Mutating a nanobody against an AbiEii/AbiGii family toxin

The target was a nucleotidyl transferase of the AbiEii/AbiGii toxin family, from Pseudomonadota.

Target sequence: MARKPAVPDWETLLAQAAILQTEVPGAVLVGGTAAALHAGHRISFDHDHVIRDLGRNYGAAIAALESIAGWRTQRRVRGKLVLGGIHGIDAGLRNQRRSQPLETTSISLKNGAKLRIPTVAEMLRIKAFLVVERNATRDYLDVAALSHHLGLRDSTKALGRMSDLYAQFAGEGGDMLVSLAVKLANPDPYDLTEVDLSEYKGIIAPWNHWHAVQAQCRALAVALLKAAPPASPPGAGKNS

Starting nanobody: EVQLVESGGGLVQAGGSLRLSCVASGITIKGNIMAWYRQPPGNERDWVATITDTDTEYADSVKGRFTVSRDNAKNTLYLQMNSLEPEDTATYYCWDLQAEIWGQGTLVTVSS

A model of the two together, with the target as the first chain:
């Protein structure tokens, strides 16, 4: 009989994340859990960390993870990721794909431990990048909640840096900010028909309604157009 | 082929009015987010107005004087410009966010 995976309370998950960061000092907790810590819009059981330059430090990172009580390595890809569990609860450490360092902050947990996460602005950028690259319902949800939390003016300021920070991921002749605005203007995630927002743990109104997520995303798209006019295509948009 | 063509620009005295049109072909503009931008001579392109299926927004410099609208039956975006000032002198462009295209521009010159 297959054993059902353990699903801890959120405080246990966060405490495990802090322990991981003690053993792997450069690790930053990202993903849905970091977004939830900022915006309070849902509870996520994602235990995903990123670290700069995992390839150079791969052996040391594995040794550090394996020293954590209850850690079991499940999958690893040299220089890119190490996936496992802590007492049967899934956890991961991934190479930071973006070359520039993440903007981070430290939060205090109820047990007094410190946890390093991206700032609100940086978490918004990370999730906005995933909207473009992954196009999943949860990414739109997190962008909507984070941008509402931060406010549209500060959100467009934060997102205005994406063309520079994520230039390496833009397609030939593409602009990450334009790609983002297009996605936000008409959200069409690949898994929309398979996801029920009302079933996300700890979800709060209005984010339990897709229409509210759409409305916030569209408002953000409009704000982006106001703040950063789209660039003309090379050669084609010169209006000769 | 997808195309936006602006028209209606020209020379007008301060205090006057103009109505710009942006005719779309190869796409349907209904439901799209569309915008007007302007580029004053020797300057960067500035945002003027945005229209969605439910809302309009305007730059502070044009609020109360300019009105963006569209006629879905004619597949045409409009910019009604009233109480024109010399500072409104620019080439005006329409843009469709979903189609990711610019029009060719129409020049508006406001004389004092």
């Amino acid at each position: 009989m297959a054993r059902k995976p353990a699903v801890p309370d959120w405080e246990t998950l966060l405490a495990q994340a802090a322990i991981l960061q003690t053993e792997v000092p450069g690790a930053v907790l990202v993903g849905g859990t970091a977004a939830a810590l900022h915006a309070g819009h849902r509870i996520s059981f994602d235990h995903d960390h990123v670290i700069r330059d995992l390839g150079r430090n791969y052996g040391a990172a594995i040794a550090a993870l394996e020293s954590i009580a209850g850690w079991r390595t499940q999958r690893r890809v040299r220089g890119k990721l190490v996936l496992g569990g802590i007492h049967g609860i899934d956890a991961g450490l991934r190479n930071q794909r973006r070359s520039q360092p993440l903007e981070t902050t430290s939060i205090s947990l109820k047990n007094g431990a410190k946890l390093r996460i991206p700032t609100v602005a940086e978490m918004l950028r990370i999730k906005a990048f995933l909207v473009v690259e992954r196009n999943a319902t949860r990414d739109y949800l997190d962008v909507a909640a984070l941008s509402h939390h931060l406010g549209l003016r500060d959100s467009t300021k934060a997102l205005g840096r994406m063309s520079d920070l994520y230039a390496q991921f833009a397609g030939e002749g593409g602009d990450m900010l334009v790609s983002l605005a297009v996605k936000l203007a008409n959200p069409d995630p690949y898994d929309l028909t398979e996801v029920d927002l009302s079933e996300y743990k700890g979800i709060i109104a209005p984010w339990n309604h897709w229409h509210a997520v759409q409305a916030q995303c569209r408002a953000l798209a409009v704000a982006l157009l106001k703040a950063a006019p789209p660039a003309s295509p090379p050669g084609a948009g010169k209006n000769s | 082929e997808v195309q936006l063509v602006e028209s209606g620009g020209g020379l007008v005295q301060a205090g006057g009015s103009l109505r710009l049109s942006c005719v779309a072909s190869g796409i349907t503009i209904k439901g799209n987010i569309m915008a007007w931008y302007r580029q004053p001579p020797g300057n960067e392109r500035d945002w003027v107005a945005t229209i969605t299926d439910t809302d309009t927004e305007y730059a502070d410099s044009v609020k109360g004087r300019f009105t963006v609208s569209r006629d879905n039956a004619k597949n045409t975006l409009y910019l009604q410009m009233n109480s024109l000032e010399p500072e409104d002198t620019a080439t005006y462009y329409c843009w469709d966010l979903q189609a990711e295209i610019w029009g060719q521009g129409t020049l508006v010159t406001v004389s004092s």

The site comprised two largely nonpolar helical stretches of the target, V178 to A185 and R218 to K226, and neighbouring loops, including the proline-rich A228 to P233. Numbering is sequential along each chain, not by an antibody scheme, and every residue named here above 112 is the target's. Nothing was measured: the structures and all effects on binding were a model's predictions.

In the starting nanobody, I33 of CDR1 lay against target A185, R218 and V222, while W95, L97 and E100 of CDR3 covered a patch including V178, V182 and L225. Framework residues Y37, W47 and W102 met the stretch from L225 to P233. Each round mutated the best design so far, called the reference, and was judged against it.

1. E57L, in CDR2, was predicted to bind more weakly. The glutamate had only grazed target V222 and K226, and the mutant could not be placed reliably. A polar side chain may suit the neighbourhood of that lysine better than leucine does. The starting design remained the reference.

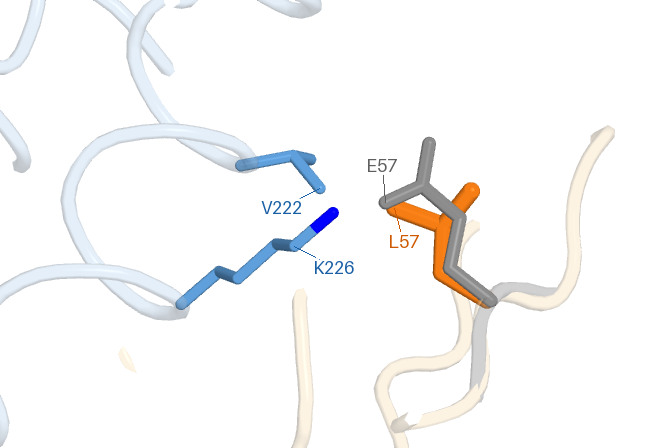
E57L laid onto the earlier design's pose near target V222 and K226, with the old side chain gray, the new one orange and target residues blue. In every panel, a dashed line is a polar contact in that particular model; the description keeps to bonds found in a majority of the models.

2. I33M in CDR1 and T50I in CDR2 together came out far ahead in the prediction and were carried forward. M33 kept target A185 and V222, gave up R218, and reached A221 and L225. I50 rested on V222, which threonine had hardly reached, and binder W102 gained target P229. Fuller coverage of the nonpolar helix face was the likely cause, although neither mutation was tested alone.

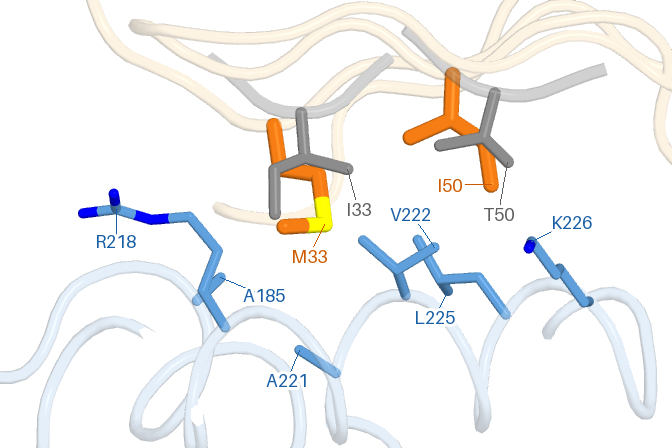
I33M and T50I with target A185, R218, A221, V222 and L225.

3. Q98Y, in CDR3, was expected to hurt binding and was dropped. Glutamine had skirted target V182, A185 and N186, whereas the tyrosine lay against V182. That closer contact did not explain the loss.

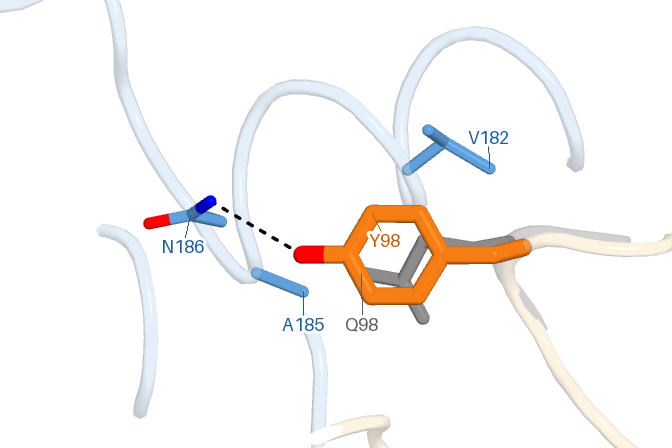
Q98Y beside target V182, A185 and N186.

4. E57T in CDR2 with E100D in CDR3 came out behind in the prediction, and neither was kept. In the reference, E57 now formed a salt bridge with target K226; threonine kept the contact without the charge pairing. Position 100 moved from target V178 to V182, and binder L97 lost A181 and V182. Either mutation could have been responsible.

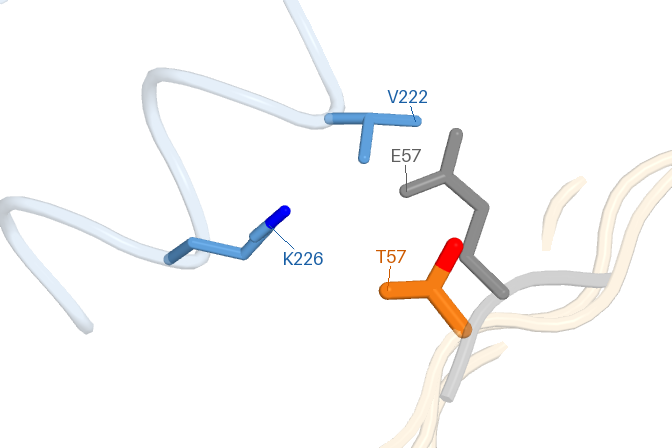
E57T near target V222 and K226.

5. L97Y, in CDR3, was predicted to be severely damaging and was rejected. Leucine had nestled among target A181, V182 and L225, bridging both helical stretches. With tyrosine no dependable pose emerged, suggesting that a large ring with a polar tip fitted this space poorly.

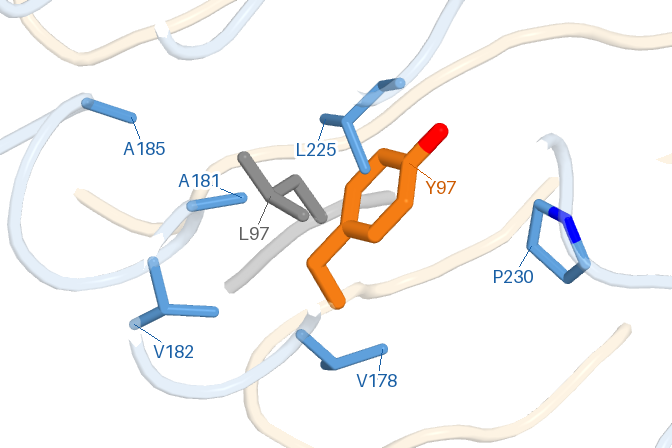
L97Y among target residues including A181, V182 and L225.

6. With I50Y in CDR2, the nanobody was predicted to bind much more weakly, so isoleucine stayed. It had rested on target V222, while the mutant's placement was uncertain. There was probably too little room against the helix for a rigid ring.

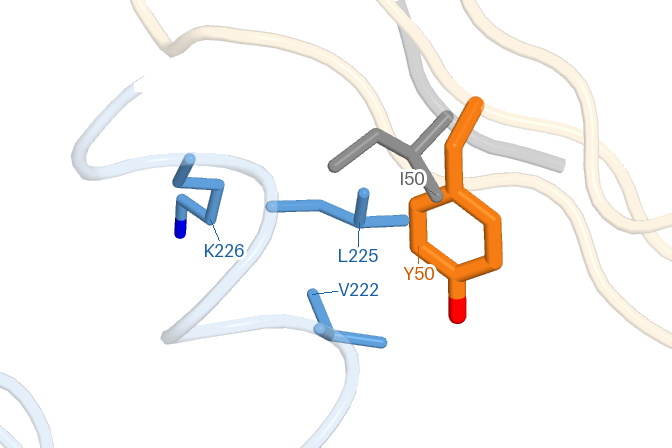
I50Y facing target V222, L225 and K226.

7. I50T and T54V, both in CDR2, were together expected to hurt binding and were set aside. Threonine still met target V222, V54 drew closer to R218, and binder R45 gained a hydrogen bond to S232. However, the E57 salt bridge to K226 and the W102 contact with P229 disappeared. The result was consistent with a preference for isoleucine at 50 but did not isolate it.

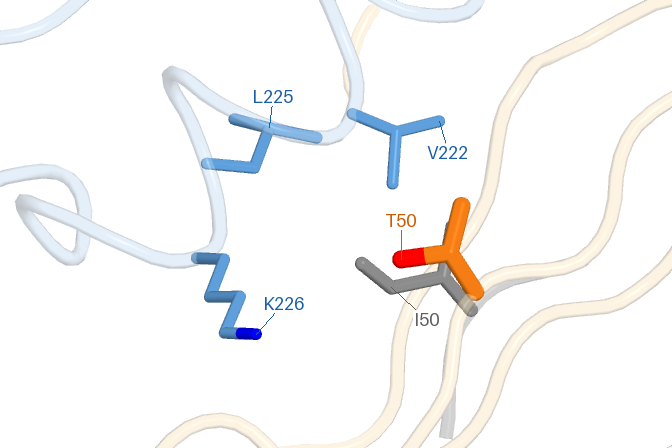
I50T with target V222, L225 and K226.

8. L97E, in CDR3, fell far behind in the prediction and was discarded. In place of leucine's packing against target A181, V182 and L225, glutamate only brushed V182, A185 and N186, and the nanobody shifted. The cost of burying a charge on a nonpolar patch was a plausible reason.

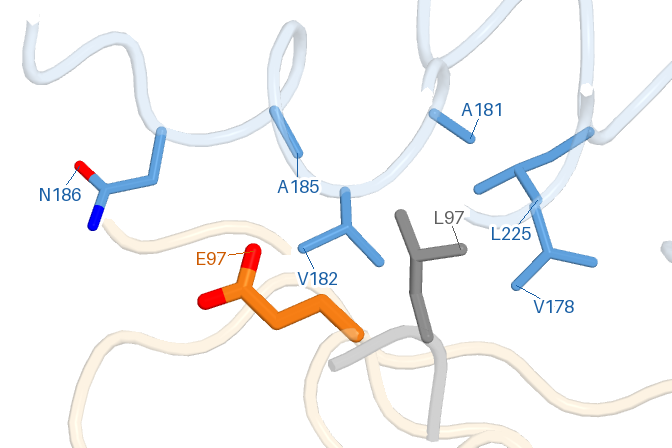
L97E near target A181, V182, A185, N186 and L225.

9. The pair D53N in CDR2 and L97W in CDR3 was predicted to bind more weakly, leaving the reference unchanged. Position 53 stayed peripheral, moving from near target R218 to near N186. Tryptophan kept L225 but traded A181 and V182 for V178 and P230. In the altered pose, binder M33 slid from A221 and V222 to A181 and V182, and Y37 lost its hydrogen bond to the L225 backbone. The bulky ring may have forced this movement, though D53N could have contributed.

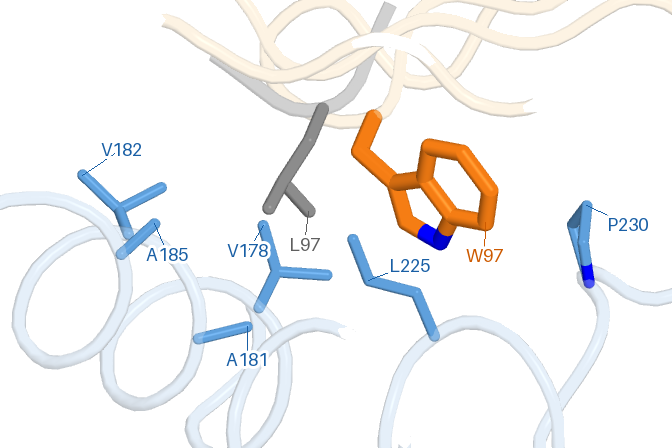
L97W among target V178, A181, V182, L225 and P230.

10. D53Y, in CDR2, was predicted to be damaging and was not retained. Aspartate had made glancing contact with target R218, and tyrosine did no more at A185 and N186. Binder R45 gained S232 while W102 lost P229. These small exchanges offered no clear explanation.

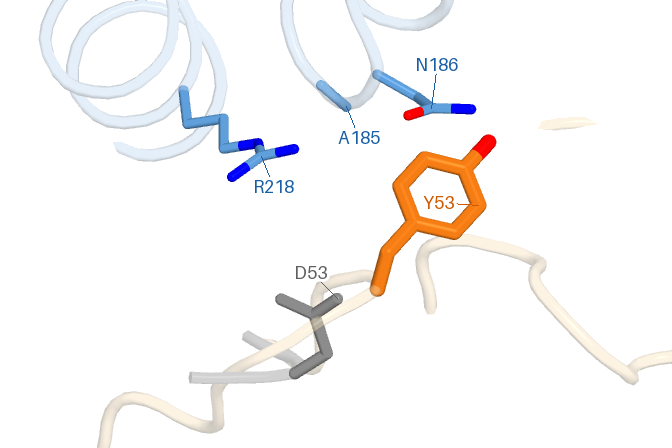
D53Y with target A185, N186 and R218.

11. E57T alone, in CDR2, was predicted to be tolerated, leaving binding about the same, and the reference kept E57. Threonine replaced the salt bridge to target K226 with a hydrogen bond, and binder I50 also reached that lysine. A neutral polar partner apparently sufficed, which pointed to E100D, alone or in combination, as the liability in round 4.

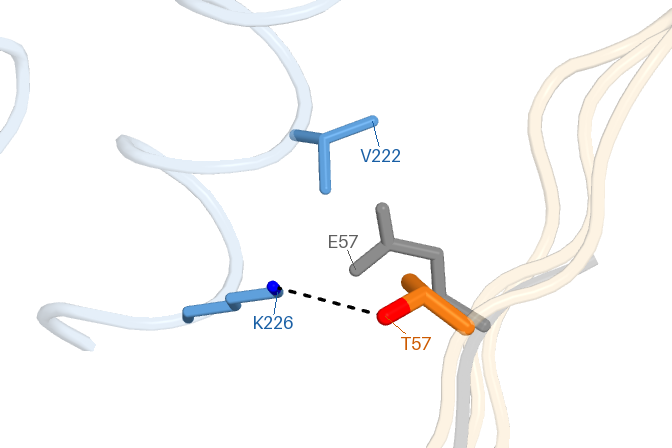
E57T beside target V222 and K226.

12. T28D, in CDR1, was expected to help binding and entered the reference. Neither threonine nor aspartate made a lasting contact with the target, so the contacts left this gain unexplained.

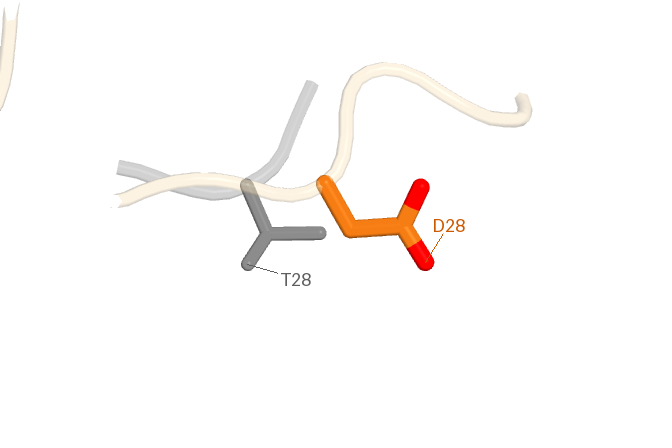
T28D, with no target residue close enough to be drawn.

13. I50W, in CDR2, came out far behind in the prediction and was rejected. Isoleucine had lain against target V222 and K226, whereas tryptophan yielded no trustworthy placement. As with tyrosine, the ring was probably too large for the space.

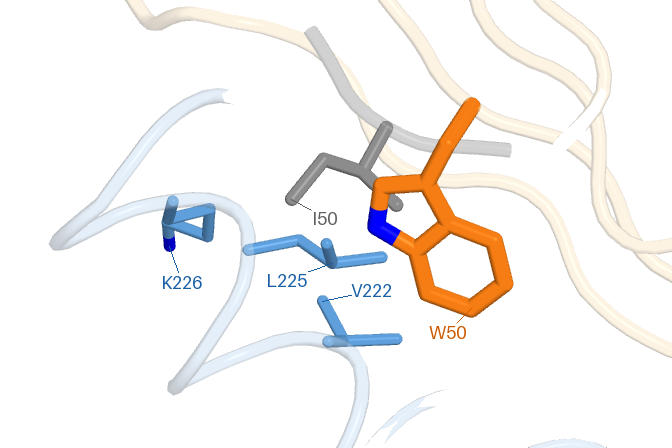
I50W facing target V222, L225 and K226.

14. With T52D in CDR2, the nanobody was predicted to bind more tightly and became the reference. Threonine had scarcely reached target V222; aspartate lay against R218 and formed a salt bridge with it. Binder I50 also gained L225. Pairing a charge at the edge of the nonpolar face plausibly contributed.

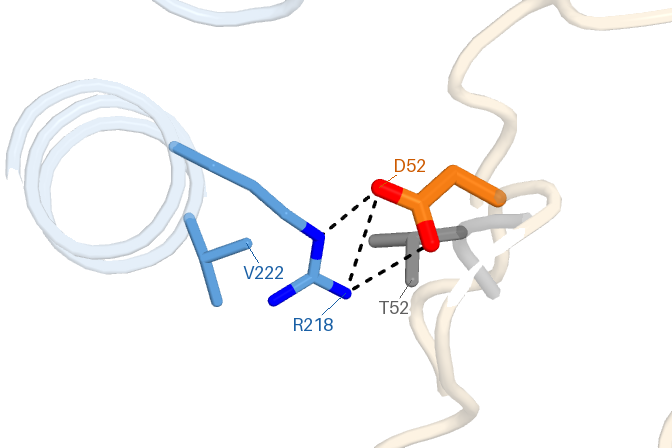
T52D with target R218 and V222.

15. L97F, in CDR3, was expected to hurt binding greatly, and leucine was retained. It had fitted against target A181, V182 and L225, while the mutant found no reliable pose. Because phenylalanine is also nonpolar, the problem appeared to be size and shape.

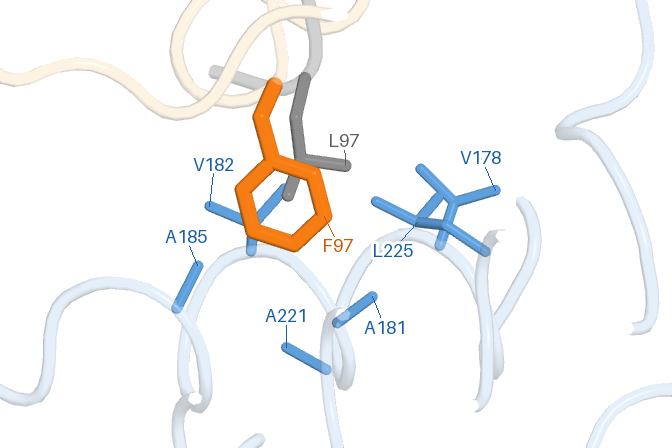
L97F among target A181, V182, A185, A221 and L225.

16. D55N, in CDR2, came out about level in the prediction and was not adopted. Position 55 lost its marginal contact with target R218, and binder D52 lost its salt bridge to the same arginine. That bridge was therefore perhaps not the whole reason for the gain in round 14.

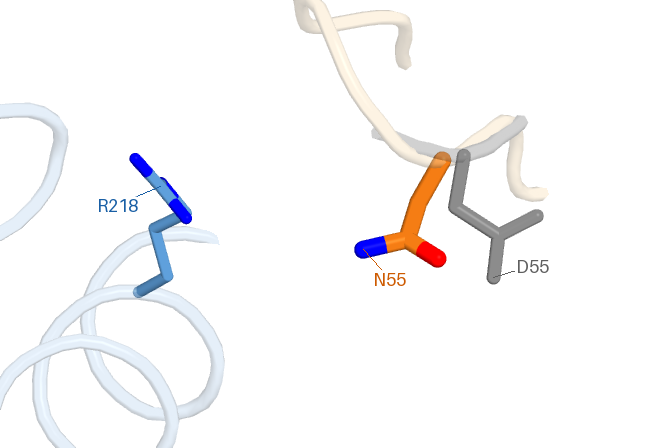
D55N near target R218.

17. E100R, in CDR3, was predicted to be advantageous and was kept. Arginine preserved the packing against target V178 and V182, extended it to S179, and formed hydrogen bonds to S179 and the G173 backbone. Binder W95 also gained V178. The longer side chain seemed to cover the valines while carrying hydrogen-bond donors to partners beyond them.

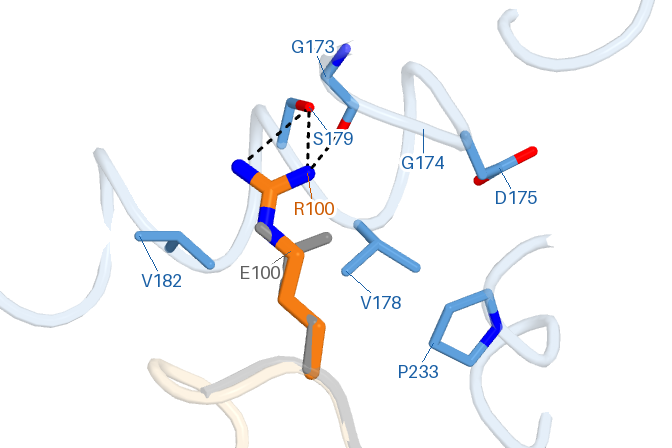
E100R with target G173, V178, S179 and V182.

The best design carried T28D, I33M, T50I, T52D and E100R. It came out far ahead of the start in the prediction, with a confidently modelled interface.

Final nanobody: EVQLVESGGGLVQAGGSLRLSCVASGIDIKGNMMAWYRQPPGNERDWVAIIDDTDTEYADSVKGRFTVSRDNAKNTLYLQMNSLEPEDTATYYCWDLQARIWGQGTLVTVSS

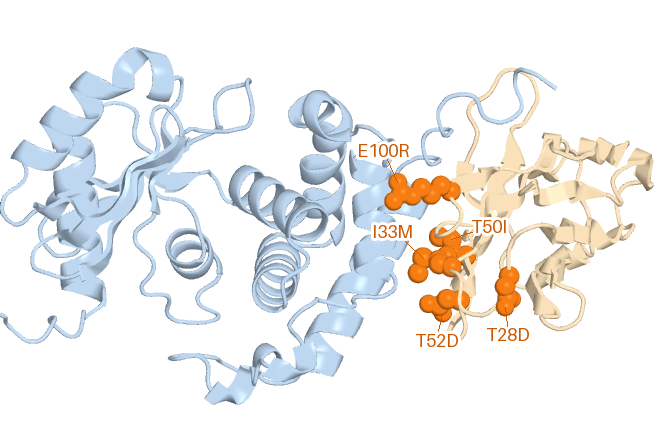
The whole final complex, with the target pale blue, the binder pale orange and side chains that differ from the start as orange spheres.

For this target, the predictions favored a centre of medium-sized, nonaromatic hydrophobic side chains: binder L97 against target A181, V182 and L225, with M33 and I50, introduced together, over V222 and L225. Aromatic residues belonged beside the proline-rich loop, where binder Y37, W95 and W102 met P230 and W47 met nearby K226, although none of these was varied.

At the rim, the predictions favored matched polar groups: aspartate at binder position 52 facing target R218, glutamate or threonine at 57 facing K226, and arginine at 100 reaching G173 and S179. Aspartate at 28 was also preferred, for no evident reason. They weighed most heavily against tyrosine or tryptophan at 50 and against tyrosine, phenylalanine or glutamate at 97, and less heavily against leucine at 57 and tyrosine at 53 or 98.